Side-chain preferences of a minibinder against a DUF523 protein

The surface covered by the binder, on a DUF523 domain-containing protein from Methanosarcinales, consists of short helical segments and neighbouring loops that mix aromatic, polar and charged side chains. Two helices of the 76-residue binder lie across it. All structures and effects on binding described here are computed, not measured, and may be mistaken.

Target sequence: MNHMKEIHVISHCFLNPAARLKGLKPLPPLDLPGNIIQLPCPEATYSGLNRWEITREQLNFPNYRRFCRKIFQPTADILQMLYQAEYTITLLGVRGSPSCGVMNTSEGFEGGRLEKKDHVHIQGMGIFFEEIIQELESRDIEFNLYEK

Starting binder: NEEEKVREEAKELLDLLVETYKIVKDSEELGEKVSDAFPEAQKAINDAEEDPAEFRKKAIEIKEKLLEVLKEYQQQ

Folding the sequences together gives this model.
């Protein structure tokens, strides 16, 4: 595969820790060569920067899913054009995220800001990535999928 | 104290939203009403520590909406 025709589509907070839920450690820096598309942050734009911790269960409403699908549309359009130009697309999510998890998401609401109580991660995909996958599949766009 | 009470009230509101949705989600109309209330609740909760009076006012309004949804669901 030619490296010059690769697109990495990454969750927002990999490059912008200001949008990350307050109290979480910064994500590790990415060492990705080539072309990068930064996704919008669904939780920051839907819930605000000063949001409390939220689990997948609490985001699993039709309103949030429609919001996720809507904010992805400009990126989906660009990815469609790049795919037709024979770019390889790779999506990178955030391990344990209720919106951006790929194999792992979060469960078990405890309330408030991050506290000393344990977070529970479960197998599952975050809501935003579920909507992203459905949209790309509806457009017959192939992709690779990872999380960190 | 007051901060702890506000946190408990916020958790109660979010729990009520989730549980109400689980009850009514087989009705598309009623499930949408609960879904549309969630961002209102979240906005109120985000500022609850700075403005507990406004949060409590909004929480009451939202709880009343959820009770109306549950009553309507029982009639179906």
């Amino acid at each position: 595969m030619n490296h010059m025709k690769e697109i990495h589509v990454i969750s927002h907070c990999f490059l912008n820790p200001a949008a990350r839920l307050k109290g979480l450690k910064p994500l590790p820096p990415l060492d990705l060569p080539g072309n990068i598309i930064q996704l919008p942050c669904p939780e920051a734009t839907y819930s605000g920067l000063n949001r409390w911790e939220i689990t997948r269960e609490q985001l699993n409403f039709p309103n949030y899913r429609r919001f996720c699908r809507k904010i992805f549309q400009p990126t989906a359009d660009i990815l469609q054009m790049l795919y037709q130009a024979e770019y390889t697309i790779t999506l990178l999510g955030v391990r344990g995220s209720p919106s951006c998890g790929v194999m792992n998401t979060s469960e078990g609401f405890e309330g408030g800001r991050l506290e000393k109580k344990d977070h529970v991660h479960i197998q599952g995909m975050g809501i935003f990535f579920e909507e992203i996958i459905q949209e790309l599949e509806s457009r017959d766009i192939e992709f690779n999928l990872y999380e960190k | 104290n007051e901060e702890e009470k506000v946190r408990e009230e916020a958790k109660e509101l979010l729990d009520l939203l989730v549980e109400t949705y689980k009850i009514v989600k087989d009705s598309e109309e009623l499930g949408e009403k609960v879904s549309d209330a969630f961002p209102e609740a979240q906005k109120a909760i985000n500022d609850a520590e700075e403005d507990p009076a406004e949060f409590r006012k909004k929480a009451i309004e939202i709880k009343e909406k959820l009770l109306e949804v549950l009553k309507e669901y029982q009639q179906q």

Each variant is made from, and compared with, the working design, meaning the best one so far. Residues numbered below 46 belong to the binder, and the others to the target unless marked otherwise.

(1) Asp36Pro replaces a second-helix aspartate that hydrogen-bonds to the target's Asn63. The mutation is predicted to be deleterious, and the complex cannot be modelled reliably. Proline cannot reproduce the side-chain bond and lacks a backbone amide hydrogen, so it may also distort the helix.

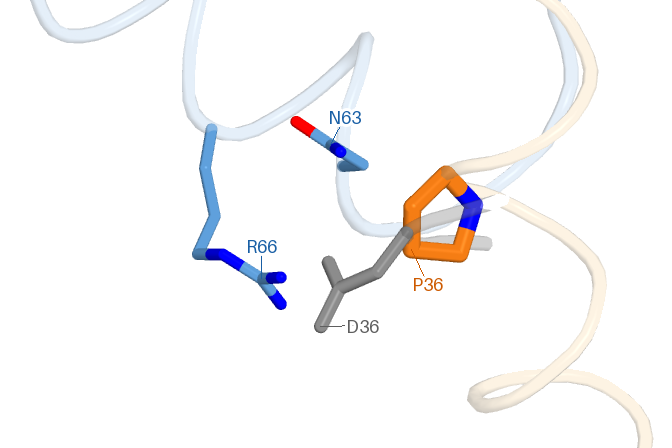
Asp36Pro beside target Asn63 and Arg66, with the old side chain gray, the new one orange and target residues blue. Only one of the repeated predictions is pictured each time, with dashes for its possible hydrogen bonds; only those that persist from model to model count as bonds in the text.

(2) Tyr21Lys removes a first-helix ring that rests against the target's Phe61 and Pro62. Predicted affinity decreases, and the binder's placement becomes uncertain. A flexible, charged chain is probably a poor cover for these two nonpolar rings.

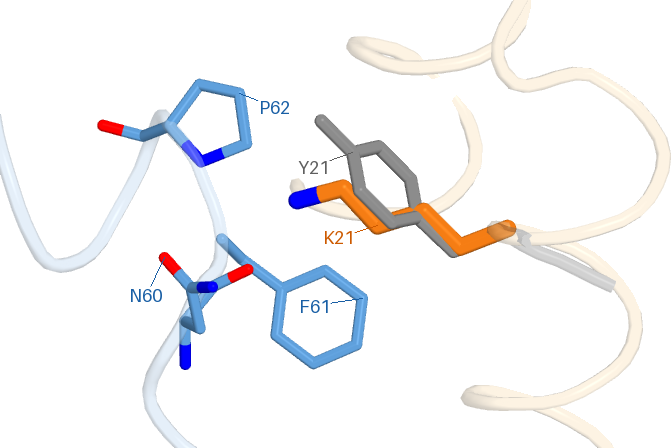
Tyr21Lys, superimposed on the earlier complex, with target Asn60, Phe61 and Pro62.

(3) Val6Leu alters a first-helix residue with no consistent target contact, while Gln42Leu replaces a second-helix glutamine that touches and hydrogen-bonds to Ser47. The pair is predicted to be strongly beneficial and enters the working design. Leu6 grazes Trp52, and Leu42 lies against both Tyr46 and Ser47. Pro39 also reaches Asn63, and the binder's Asn46 gains a bond to the Trp52 backbone. Added nonpolar contact plausibly outweighs the lost hydrogen bond, although the two contributions cannot be separated.

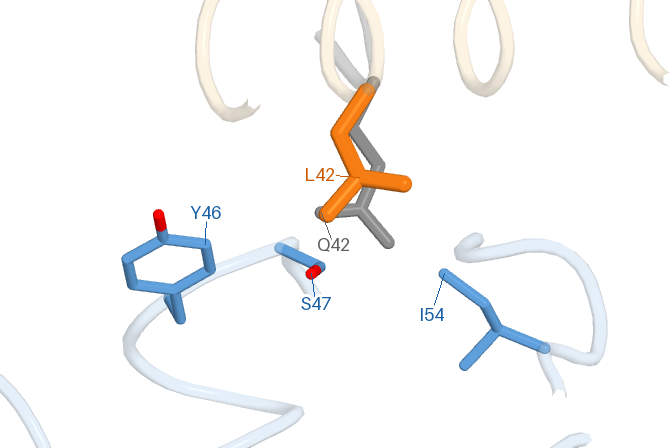
Gln42Leu with target Tyr46, Ser47 and Ile54.

(4) Pro39Ala shrinks a second-helix residue seated against the target's Tyr46 and Asn63. Predicted affinity decreases sharply. Alanine only brushes these partners, Phe38 leaves Tyr46, and Asp36 loses its links to Asn63 and Arg66, although Ser35 gains bonds to Asn63. The compact proline ring appears to settle this whole stretch against the target.

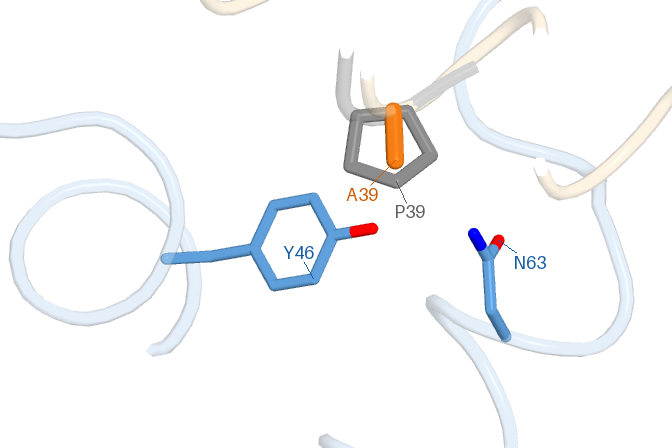
Pro39Ala with target Tyr46 and Asn63.

(5) Tyr21Lys is now tried in the updated working design, where the tyrosine still covers Phe61 and Pro62. The variant underperforms badly in silico. Lysine touches Phe61 and bonds to the Asn60 backbone, but Pro62 is released and Asp36 parts from Asn63 and Arg66. One new hydrogen bond seems a poor exchange for a broad aromatic face.

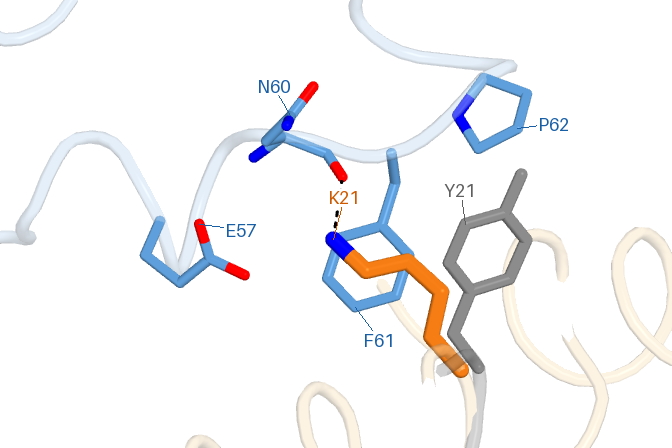
Tyr21Lys with target Glu57, Asn60, Phe61 and Pro62.

(6) Lys22Asn, Leu42Phe and Asn46Ser are made together. Lys22 forms a salt bridge with Glu57, Leu42 contacts Tyr46 and Ser47, and the binder's Asn46 touches Arg51 while bonding to the backbone of Ser47 and Trp52. The combination is predicted to be severely deleterious, and no dependable binding mode emerges. Lost polar links could be responsible, but no single mutation can be blamed.

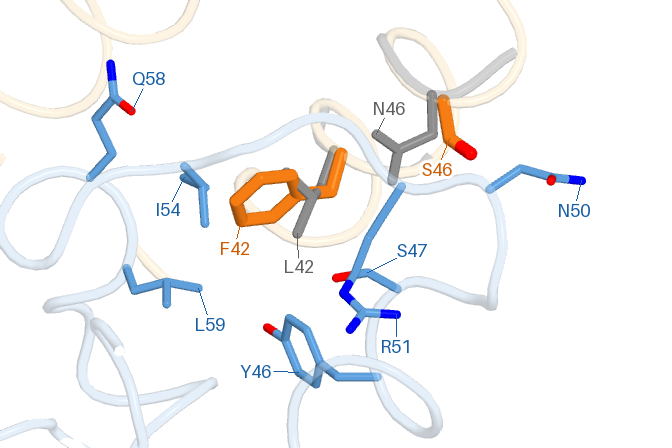
Leu42Phe and Asn46Ser, superimposed on the earlier complex, with target residues including Tyr46, Ser47, Asn50 and Arg51.

(7) Leu14Ile changes a first-helix contact with Gln58, and Phe38Met replaces a second-helix ring surrounded by Tyr46, Ile54, Gln58, Leu59 and Phe61. This variant underperforms in silico. Ile14 keeps Gln58 and adds Phe109, whereas Met38 retains only Gln58 and Phe61. The Lys22–Glu57 salt bridge disappears as one forms between Glu3 and Lys116, suggesting that the binder shifts to a less suitable position.

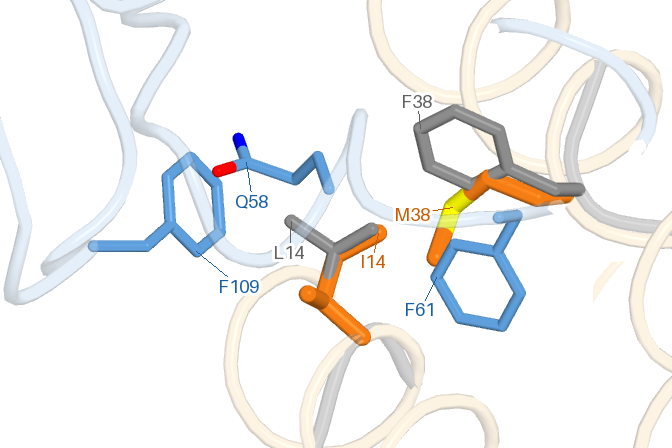
Phe38Met and Leu14Ile with target Gln58, Phe61 and Phe109.

(8) Asn46Leu removes the binder amide, late in the second helix, that bonds to the Ser47 and Trp52 backbone and touches Arg51. A large decrease in predicted affinity follows. Leucine merely leans on Asn50, and Phe38 loses Ile54. Although similar in size to asparagine, leucine offers no side-chain hydrogen bonds, which the exposed backbone here probably requires.

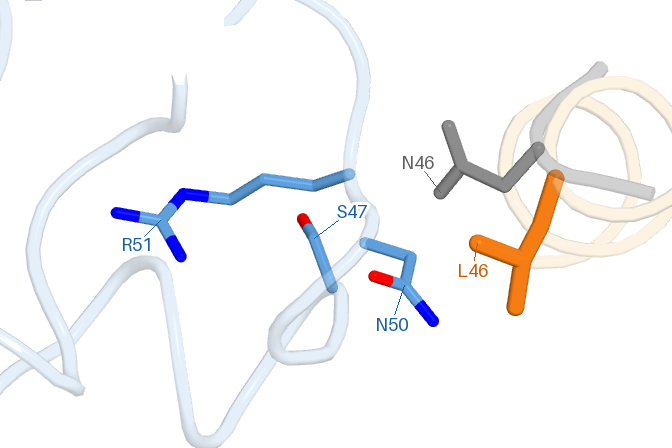
Asn46Leu with target Ser47, Asn50 and Arg51.

(9) Ala10Leu enlarges a first-helix residue facing Trp52, and Asp15Ala removes a carboxylate in marginal contact with Gln58. Together they are predicted to be deleterious. Leu10 still meets Trp52, Ala15 has no regular partner, and Lys11 gains a salt bridge to Glu110. These contacts do not readily explain the decline.

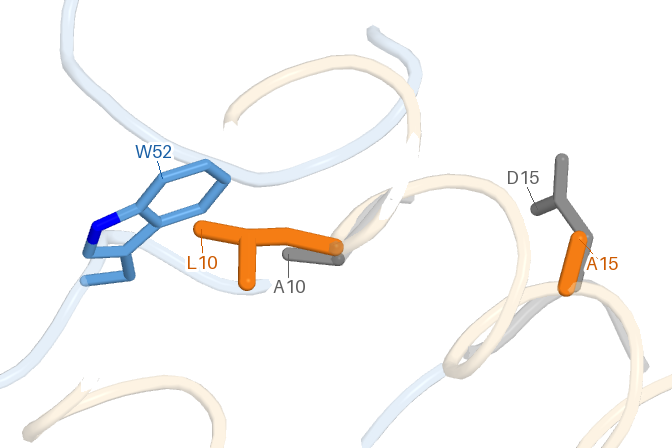
Ala10Leu and Asp15Ala with target Trp52.

(10) Tyr21Gln puts a neutral amide in place of the ring on Phe61 and Pro62. Predicted affinity decreases steeply. Like lysine, glutamine bonds to the Asn60 backbone and keeps Phe61 while giving up Pro62, and the Asp36–Arg66 salt bridge again breaks. The shared problem is therefore more likely the missing ring than lysine's charge.

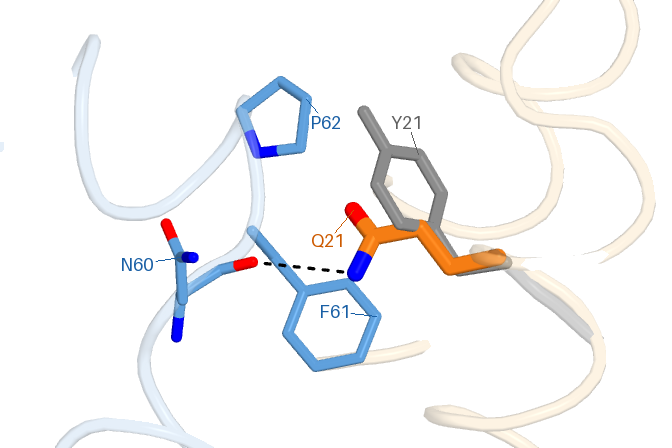
Tyr21Gln with target Asn60, Phe61 and Pro62.

(11) Phe38Tyr adds a hydroxyl to the ring lying among Tyr46, Ile54, Gln58, Leu59 and Phe61, while Leu42Arg introduces charge at the contact with Tyr46 and Ser47. The pair is predicted to be highly deleterious. Tyr38 bonds to the Gln58 backbone but loses Ile54 and Leu59, and Arg42 abandons both former partners for Ile54. Either polar group may be costly in this largely hydrophobic patch.

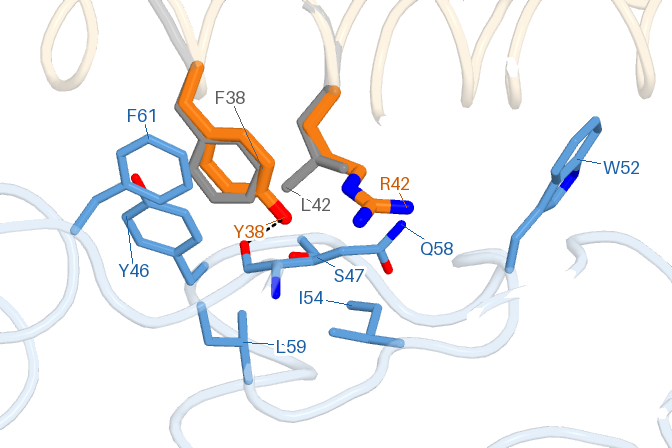
Phe38Tyr and Leu42Arg with target residues including Tyr46, Ser47, Ile54, Gln58 and Leu59.

(12) Phe38Tyr, in the same hydrophobic patch, is next paired with Ile45Val, which shortens a second-helix contact with Trp52. The variant underperforms in silico by a wide margin. Tyr38 again bonds to the Gln58 backbone and loses Ile54, Val45 stays on Trp52, and Leu14 leaves Gln58. Suspicion falls on the hydroxyl common to both variants, though it is never tested alone.

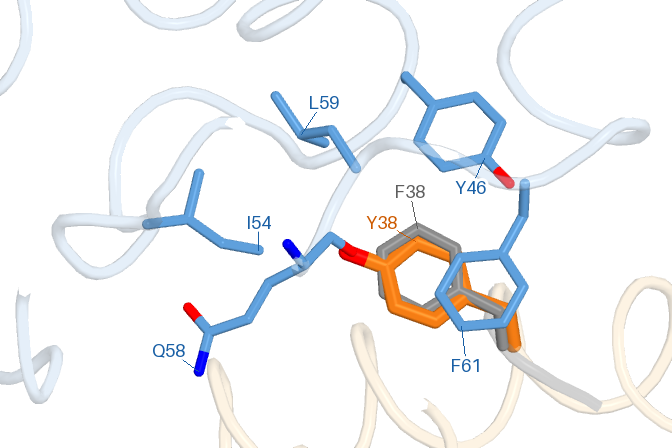
Phe38Tyr with target Tyr46, Ile54, Gln58, Leu59 and Phe61.

(13) Arg7Ile replaces a first-helix arginine lying along Trp52, and Pro39Tyr enlarges the residue against Tyr46 and Asn63. Predicted affinity decreases markedly. Ile7 keeps Trp52 and adds Gly111 and Gly112, but Tyr39 holds only Tyr46. Asp36 loses Asn63 and Arg66, and Phe38 loses Tyr46. The same losses follow Pro39Ala, which points tentatively to the proline's removal.

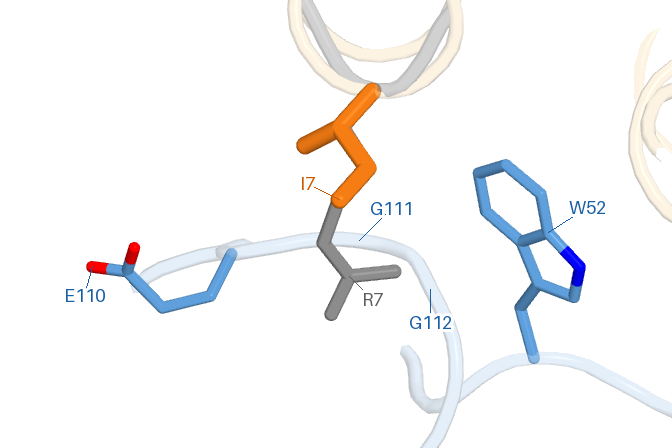
Arg7Ile with target Trp52, Glu110, Gly111 and Gly112.

(14) Lys22Asn removes the charge paired with Glu57, while Pro39Lys places a long cationic chain at the contact with Tyr46 and Asn63. The effect is predicted to be strongly deleterious. Asn22 finds no lasting partner, Lys39 touches only Tyr46, and the Asp36–Arg66 and Phe38–Tyr46 contacts vanish. With both helices losing a salt bridge, either mutation could contribute.

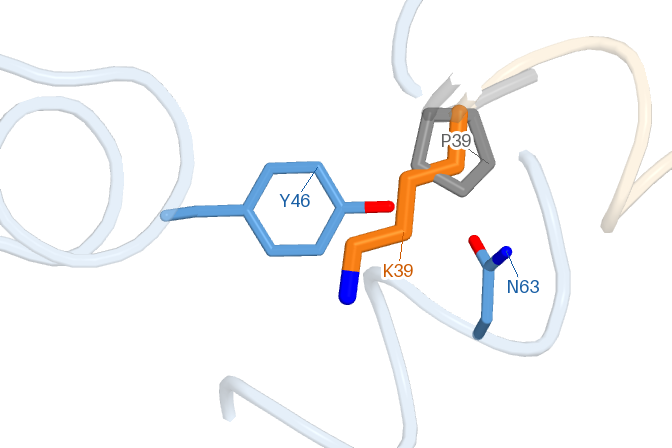
Pro39Lys with target Tyr46 and Asn63.

(15) Leu14Lys, Leu17Lys and Leu42Trp replace three leucines, which respectively contact Gln58, skim Phe61, and rest on Tyr46 and Ser47. This variant greatly underperforms in silico, and its position on the target is unresolved. Two charges on the first helix's nonpolar face could disturb folding or binding, and tryptophan may be too bulky, but these remain conjectures.

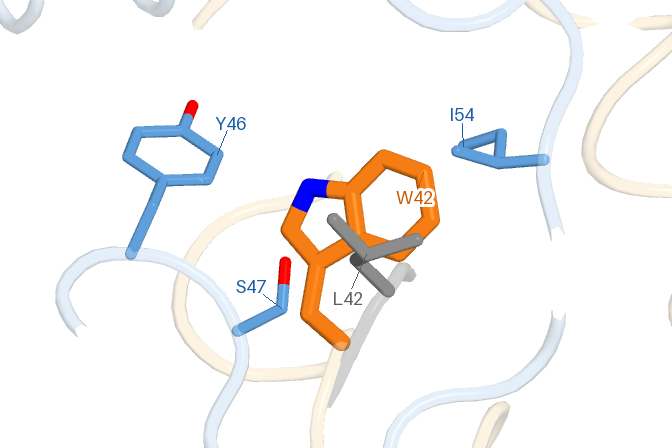
Leu42Trp, superimposed on the earlier complex, with target Tyr46, Ser47 and Ile54.

(16) Leu17Ile reshapes a light contact with Phe61, and Pro39Leu substitutes a larger aliphatic group against Tyr46 and Asn63. Predicted affinity decreases substantially. Ile17 drops out of the interface, Leu39 keeps only Tyr46, and Leu14 leaves Gln58. The Asp36–Arg66 salt bridge is lost, as with every replacement of Pro39, suggesting that proline's shape matters more than hydrophobicity alone.

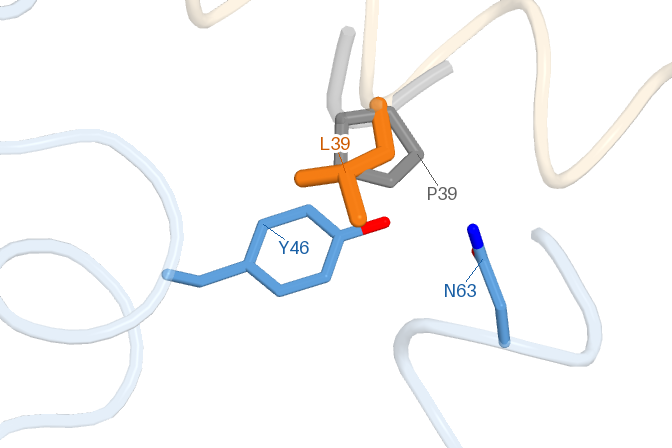
Pro39Leu with target Tyr46 and Asn63.

(17) Lys11His, Phe38Leu and Ile45Leu are combined. Lys11 has no persistent partner, Phe38 sits among Tyr46, Ile54, Gln58, Leu59 and Phe61, and Ile45 contacts Trp52. The variant outperforms the working design in silico and replaces it. His11 bonds to Gln58 and the Glu53 backbone while touching Glu53 and Phe109. Leu38 retains Tyr46, Leu59 and Phe61, and Leu45 keeps Trp52, adding a bond to it through its own backbone. Leu14 gains Ile54 and Asp15 bonds to Gln58, although the binder's Asn46 loses contacts with Arg51 and Trp52. Histidine's polar ring is an attractive explanation, but its effect is not isolated.

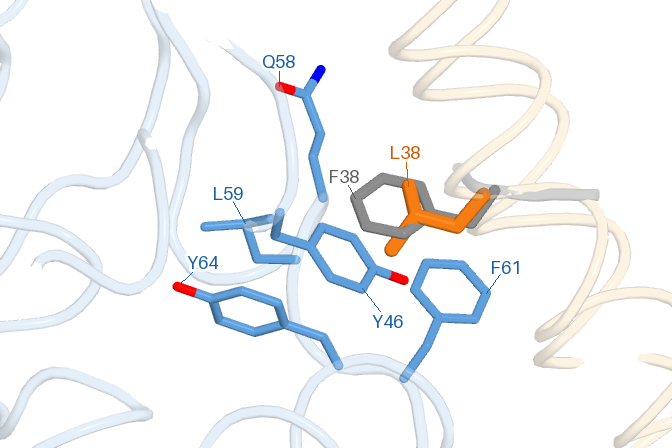
Phe38Leu with target Tyr46, Gln58, Leu59, Phe61 and Tyr64.

(18) Leu45Ile restores the original residue where leucine touches Trp52 and bonds to it through the backbone. The reversion is predicted to be beneficial and is carried forward. Isoleucine stays against Trp52 without that bond, while Arg7 loses Gly111 and Leu38 loses Leu59. The contacts do not account for the gain, though the branched shape may fit the indole better. The previous advance thus probably arose at position 11, position 38 or both.

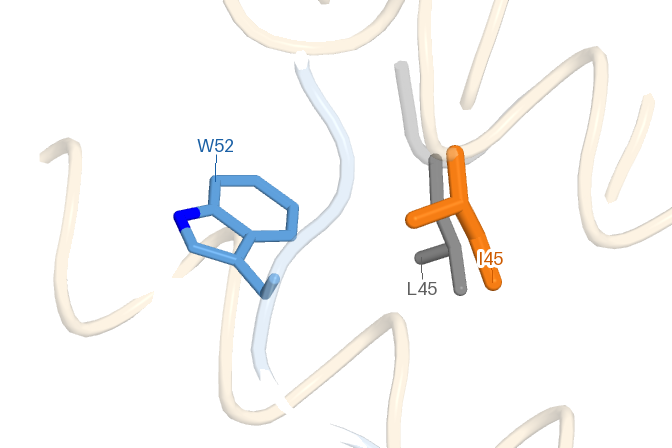
Leu45Ile with target Trp52.

(19) Leu42Phe, this time alone, enlarges the side chain on Tyr46 and Ser47. It is predicted to be neutral, and the working design keeps leucine. Phenylalanine additionally reaches Ile54 and Leu59, but Leu14 loses Ile54, and the binder's Asn46 gives up contacts with Ser47 and Arg51 while gaining a bond to Asn50. Gains and losses appear to cancel, so the ring is tolerated, at least alongside the smaller Leu38.

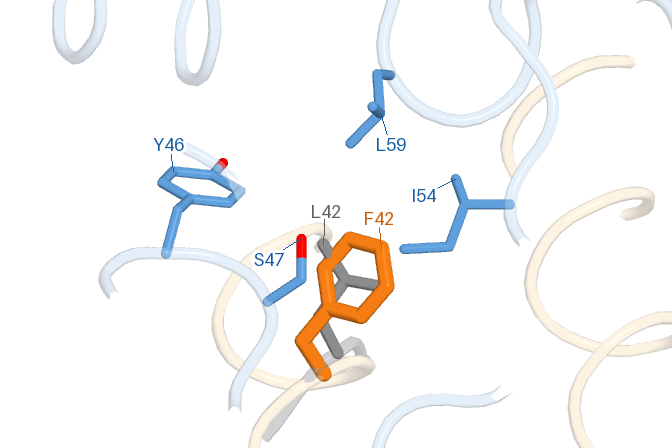
Leu42Phe with target Tyr46, Ser47, Ile54 and Leu59.

The best design overall is variant 18, which carries Val6Leu, Lys11His, Phe38Leu and Gln42Leu. It far outperforms the starting binder in silico, and its interface is modelled with confidence.

Final binder: NEEEKLREEAHELLDLLVETYKIVKDSEELGEKVSDALPEALKAINDAEEDPAEFRKKAIEIKEKLLEVLKEYQQQ

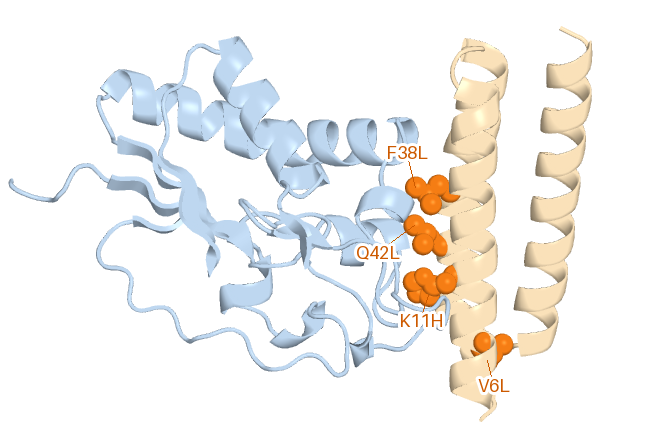
The final complex, with the target pale blue, the binder pale orange and side chains that differ from the start shown as orange spheres.

Against this target, the predictions favor nonpolar cover for the exposed aromatic residues, bordered by well-placed polar groups. The clearest preferences, each supported by a single mutation, are Tyr21 over the target's Phe61 and Pro62, Pro39 against Tyr46 and Asn63, the binder's Asn46 beside the loop backbone, and isoleucine rather than leucine at position 45 on Trp52. Leucine and phenylalanine serve about equally at position 42. Combined mutations give less direct support to Leu6 near Trp52, Leu38 between Tyr46 and Phe61, and His11 bridging Glu53 and Gln58. The favored design also keeps salt bridges from Lys22 to Glu57 and from Asp36 to Arg66.

The predictions argue against proline at position 36, flexible polar chains at 21, leucine at binder position 46 and any tested replacement of Pro39. With less certainty, they also disfavor polar or charged groups at 14, 17, 38 and 42, where hydrophobic side chains appear to suit this surface best.